Binder edits against a halobacterial output domain

The binder covers a surface where a loop rich in proline and leucine runs between helices bearing both nonpolar and charged side chains. This surface belongs to the Halobacterial output domain-containing protein from Halobacteria, and the binder is a helical minibinder of 73 residues. All structures and outcomes here are computed predictions, plausible but untested by experiment.

Target sequence: MGQSLAVDTDEVHERIVTGVATLEGIDPLSLPPLFEAVDPDALAAIFATTESGERRAGRIGFSYADHEITVEFDQCGDPVVTID

Starting binder sequence: SSEREERIKRQLMREFGYSEEEAEFVAWYLDRPSGYLSEEYLRQIENGTYPRRLWEFIALEGLAIYRLLKRQQ

Folding the sequences together gives this model.
């Protein structure tokens, strides 16, 4: 069963790291680098705005530390982080 | 603290306003043998030529680890 949580945009990194460390019951220092699991350019595109200044809606999925991570956004709400 | 850690710490405080404690930890975390920052990448960070969004991402990851460990204490 996956865990989902809406978080502030600047807390997405922390949510992923804390969620995986908790599920694995391990020292956070044992986790692999998050940036190696997700393309930095894909993350940058998620935060890009249109010419009108609106935030894009989007979804990104990747594997991290043997978990499947999904980050979903819409134009109005906080990002939702799901950890399976 | 190595000379590389001091270089990284300086950039974190200057560019992102991390506290001394935060910057000290994150610099140590990023300087680990895992290969986070090559000497070439660090020079690019110091010169302002390293991709800005990637540098911000890496710094935020380190800060997330710091906060998690602080919370466990």
């Amino acid at each position: 069963m996956g865990q989902s949580l809406a978080v502030d945009t600047d807390e997405v990194h922390e949510r992923i790291v804390t969620g995986v460390a908790t599920l694995e019951g391990i020292d956070p220092l044992s986790l692999p680098p998050l940036f190696e699991a997700v393309d930095p350019d894909a993350l940058a595109a998620i935060f890009a705005t249109t010419e009108s200044g609106e935030r894009r809606a989007g979804r990104i999925g990747f594997s991290y530390a043997d978990h499947e991570i999904t980050v979903e956004f819409d134009q109005c709400g906080d990002p939702v982080v799901t950890i399976d | 603290s190595s000379e590389r850690e001091e270089r990284i710490k300086r950039q974190l405080m200057r560019e992102f306003g991390y506290s001394e404690e935060e910057a000290e930890f994150v610099a140590w975390y990023l300087d680990r043998p895992s290969g986070y920052l090559s000497e070439e990448y660090l020079r690019q960070i110091e010169n302002g030529t390293y991709p800005r969004r990637l540098w911000e991402f890496i710094a935020l990851e380190g800060l997330a680890i710091y906060r998690l460990l602080k919370r466990q204490q």

Each step edits the working design, the best binder so far, and its edits carry forward only where stated.

1. Suppose R71K were present, replacing a binder arginine that forms a salt bridge with target Glu14. Would this be a poorer binder? No, it is predicted to be about as good as before. Lys71 keeps the salt bridge, so either positive side chain seems to serve.

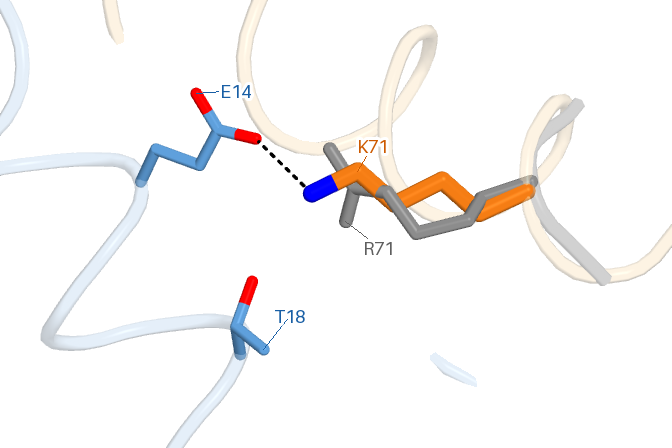
R71K near target Glu14 and Thr18, with the old side chain gray, the new one orange and target residues blue. The close-ups each come from a single predicted structure, whose polar contacts are dashed; the discussion ignores those that don't recur across predictions.

2. Binder Phe57, on the fourth helix, rests against target His13, Leu34, Phe35 and Leu43. Does F57V improve or worsen binding? It worsens predicted binding. The variant has no reliable placement on the target, probably because valine is too short to fill this largely nonpolar site.

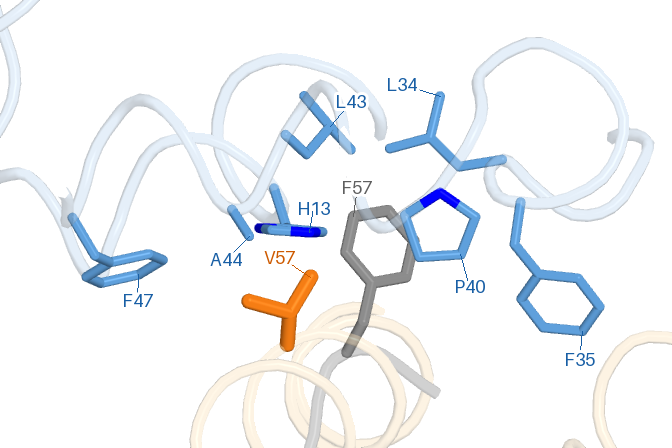
F57V with target His13, Leu34, Phe35 and Leu43.

3. Binder Glu61, a helical turn along, touches target Pro33 and Leu34 and hydrogen bonds to the backbone of Leu34 and Phe35. Does the E61I variant bind less well than the working design? Yes, far less well, by prediction. Its position is uncertain, but isoleucine cannot make those hydrogen bonds, which likely leaves the target backbone without a partner.

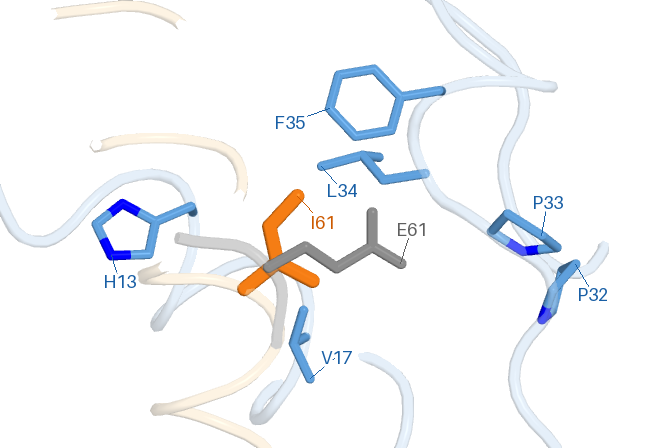
E61I with target Pro33, Leu34 and Phe35.

4. Binder Phe57 and Leu60 both touch target His13, with Phe57 also covering the nonpolar patch beside it. Are F57D and L60Y together likely to make the binder stickier? No, it is expected to be far less sticky. No dependable binding arrangement emerges. Burying aspartate's charge is a plausible cause, though the tyrosine may contribute.

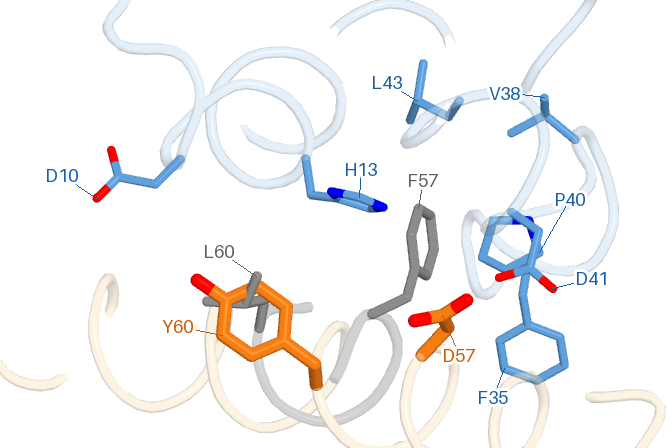
F57D and L60Y with target Asp10, His13, Phe35 and Leu43.

5. Suppose E61V replaced the binder glutamate that holds the backbone of target Leu34 and Phe35. Would this be a poorer binder? Yes, a far poorer one in the prediction. The binder cannot be placed with confidence, and valine presumably shares isoleucine's problem of having no polar group to offer.

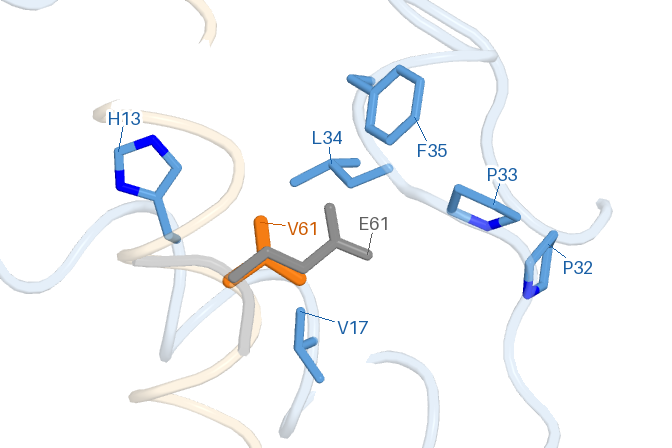
E61V with target Pro33, Leu34 and Phe35.

6. Binder Tyr29, on the second helix, leans on target Leu29. Can you tell whether Y29W improves or worsens binding? It improves predicted binding and joins the working design. Trp29 only grazes target Leu29, while binder Leu37 now meets target Phe35 and binder Arg67 meets target Glu14. The benefit may come indirectly from a shift in how the binder sits, since the tryptophan's own contact does not explain it.

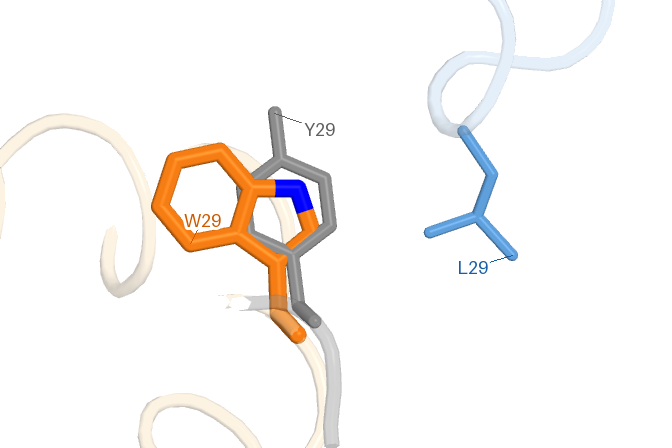
Y29W beside target Leu29.

7. Binder Trp28 touches target Leu29, and binder Leu68 lies against target Thr18 and Pro28. Does a variant with W28F and L68R bind less well than the working design? Yes, it is predicted to bind much less well. Its contacts cannot be established. A smaller ring may cover the target less fully, and arginine may suit leucine's place poorly, but the two effects cannot be separated.

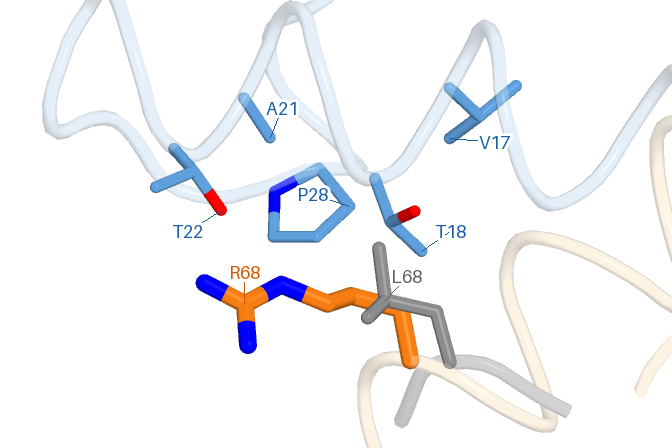
L68R with target Thr18, Ala21 and Pro28.

8. Binder Phe57 now contacts target His13, Leu34, Phe35, Val38, Pro40 and Leu43. Is F57Y likely to make the binder stickier? No, it is expected to be less sticky. Tyr57 touches only target His13 and Ala44, and binder Arg67 loses target Glu14. The added hydroxyl probably keeps the ring from settling among the nonpolar residues.

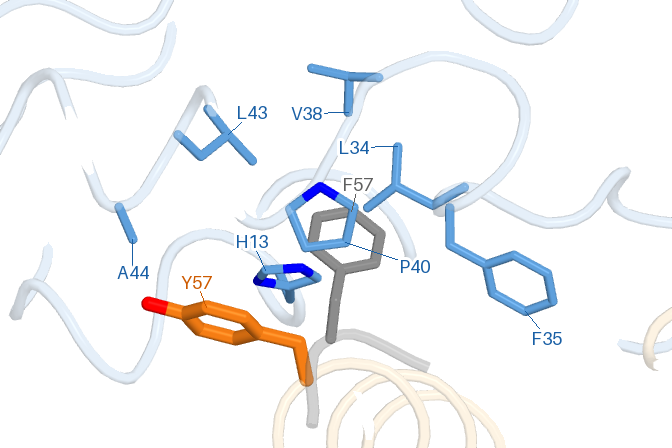
F57Y with target His13, Leu34, Phe35, Leu43 and Ala44.

9. Suppose L60K were present, where the binder's leucine meets target His13 and Phe47. Would this be a poorer binder? No, predicted binding is about as good as before. Lys60 keeps only the contact with His13, and binder Arg67 parts from target Glu14. Lysine's long hydrocarbon stem may stand in for much of the leucine.

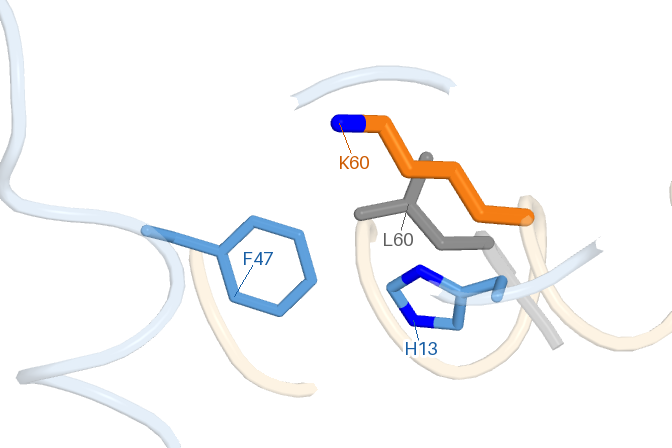
L60K with target His13 and Phe47.

10. Binder Tyr41, on the third helix, just brushes target Phe35. Does Y41L improve or worsen binding? Neither; it looks neutral in the prediction. Leu41 makes no consistent target contact, and binder Arg67 again loses target Glu14. The tyrosine apparently contributes little here.

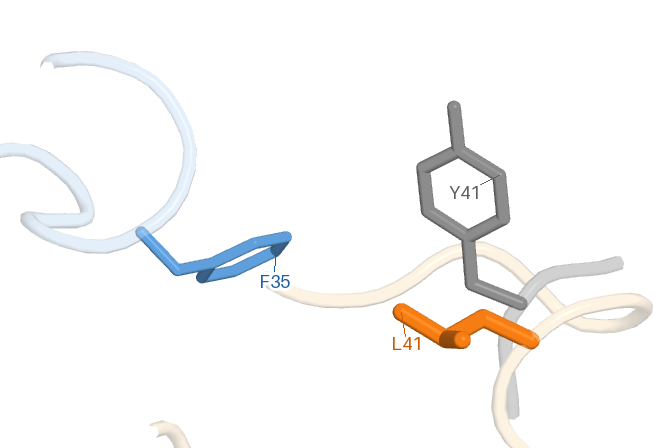
Y41L near target Phe35.

11. Binder Phe25 lightly touches target Leu29, and binder Arg53 skims target Asp41, Ala44 and Ala48. Does a variant with F25Y and R53K bind less well than the working design? Yes, its computed binding is far weaker. It finds no convincing position on the target. Such faint original contacts do not explain the loss, and neither edit can be singled out.

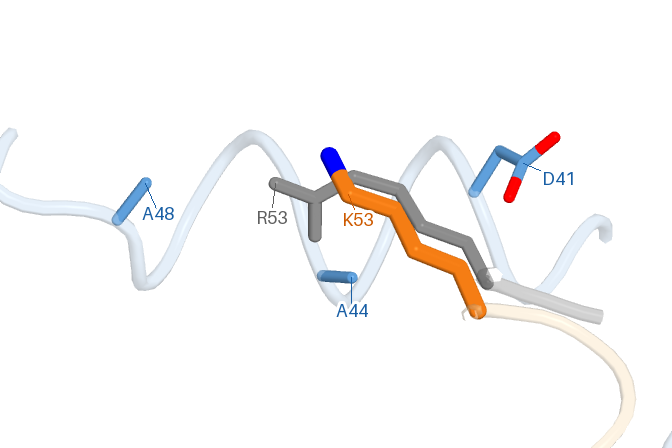
R53K with target Asp41, Ala44 and Ala48.

12. With Trp29 in the binder, its Glu61 still bonds to the backbone of target Leu34 and Phe35. Is E61I likely to make this version stickier? No, it is predicted to be far less sticky. As in step 3, the placement is unreliable, suggesting that Trp29 cannot make up for the missing hydrogen bonds.

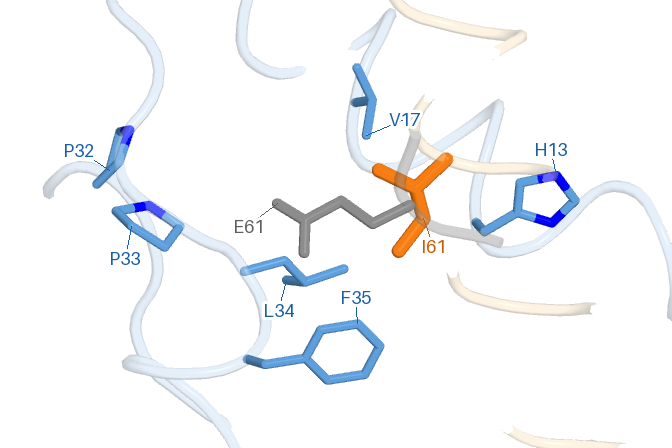
E61I with target His13, Pro33, Leu34 and Phe35.

13. Suppose A64I were present, where the binder's alanine faces His13, Glu14 and Val17 on a target helix. Would this be a poorer binder? No, it is predicted to be a better one, and A64I joins Y29W in the working design. Ile64 touches the same three residues, probably filling the space more completely. Binder Leu60 gains target Asp10, and binder Ile65 and Gln72 reach target Pro28, although binder Phe57 and Arg67 lose target Val38 and Glu14, respectively.

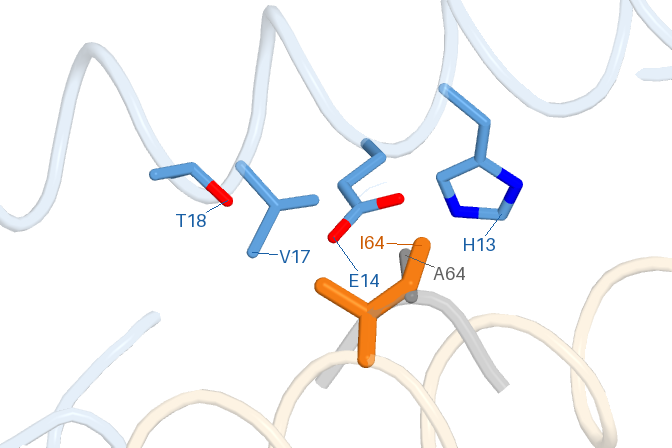
A64I with target His13, Glu14, Val17 and Thr18.

14. Binder Tyr36, in a loop, lies on target Pro33 and Phe35 and bonds to the backbone of target Leu31. Binder Glu61 touches target Pro33 and Leu34, bonding to the latter's backbone. Do Y36F and E61S together improve or worsen binding? Neither; the pair is predicted to be neutral. Phe36 keeps the ring contacts without the hydrogen bond, Ser61 bonds to target His13 and touches Phe35, and binder Ile65 gains target Leu31. These new contacts may offset the lost backbone bonds.

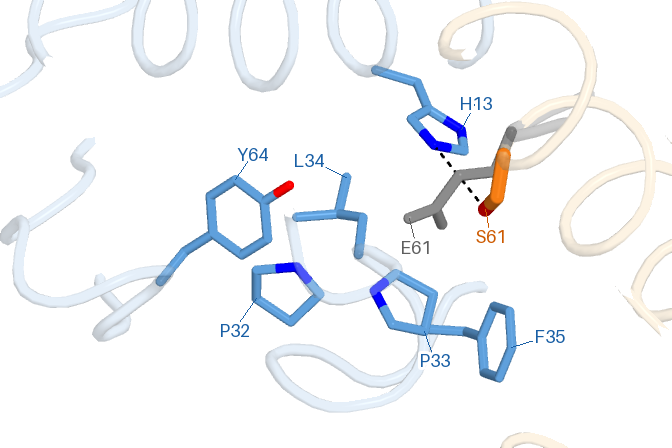
E61S with target His13, Pro33, Leu34 and Phe35.

15. Binder Leu37, in the same loop, touches target Phe35, while binder Tyr41 now has no lasting target contact. Does a variant with L37F and Y41L bind less well than the working design? No, it is predicted to bind better, and both edits carry forward. Phe37 spans target Pro33 and Phe35, and Leu41 only brushes Phe35. The broader ring is the likelier source of the gain, since Y41L alone is neutral in step 10, albeit on an earlier design.

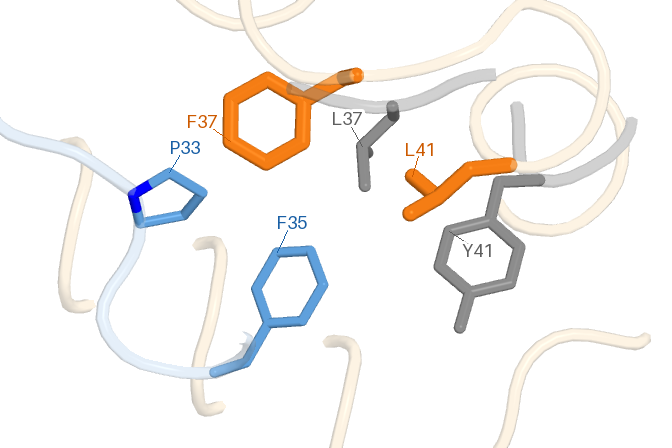
L37F and Y41L with target Pro33 and Phe35.

16. Binder Phe37 covers target Pro33 and Phe35, and binder Glu61 now bonds to target His13 and the Leu34 backbone. Are F37W and E61I likely to make the binder stickier? No, it is expected to be much less sticky. No trustworthy arrangement results. E61I is damaging enough in earlier steps to account for this, so the effect of Trp37 remains unknown.

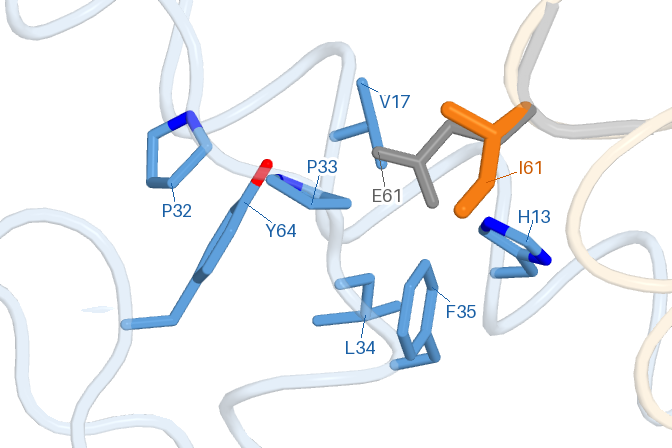
E61I, with the variant laid onto the earlier design's pose, near target His13, Pro33, Leu34 and Phe35.

17. Suppose E61W replaced the binder glutamate that bonds to target His13 and the Leu34 backbone. Would this be a poorer binder? Yes, it is predicted to be far poorer. Trp61 lies against target Pro32, Pro33 and Phe35 but makes neither hydrogen bond. Binder Phe37 loses target Pro33 and binder Leu60 loses target Asp10, suggesting that the bulky ring also disturbs nearby packing.

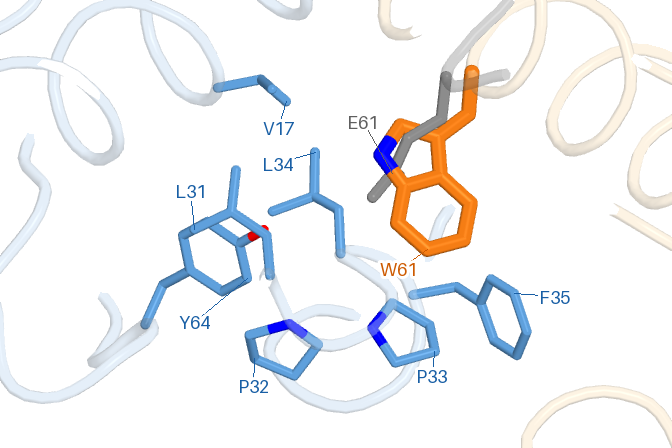
E61W with target Pro32, Pro33, Leu34 and Phe35.

The best design overall carries Y29W, L37F, Y41L and A64I. It is predicted to bind far better than the start, and its interface is modelled with confidence.

Final binder sequence: SSEREERIKRQLMREFGYSEEEAEFVAWWLDRPSGYFSEELLRQIENGTYPRRLWEFIALEGLIIYRLLKRQQ

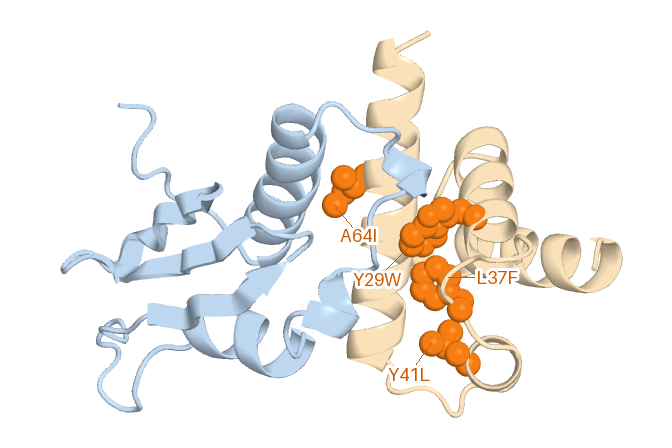
The whole final complex, with the target pale blue, the binder pale orange and side chains that differ from the start as orange spheres.

What does this target want from a binder? The predictions favor an interface carried mainly by the binder's fourth helix. Position 57 prefers phenylalanine against target Leu34, Phe35, Pro40 and Leu43. Position 61 calls for a polar side chain that can hydrogen bond to target His13 or the Leu34 backbone: glutamate does both, and serine is tolerated alongside Y36F. At position 64, isoleucine is favored over alanine against the target helix. Away from the fourth helix, the predictions favor tryptophan at binder position 29 and probably phenylalanine at 37, over target Pro33 and Phe35.

Binder positions 60 and 71 accept lysine, and 41 accepts leucine. The predictions argue against valine or tyrosine at 57, and strongly against isoleucine, valine or tryptophan at 61. They also strongly disfavor three pairs whose members are not tested separately: F57D with L60Y, W28F with L68R, and F25Y with R53K.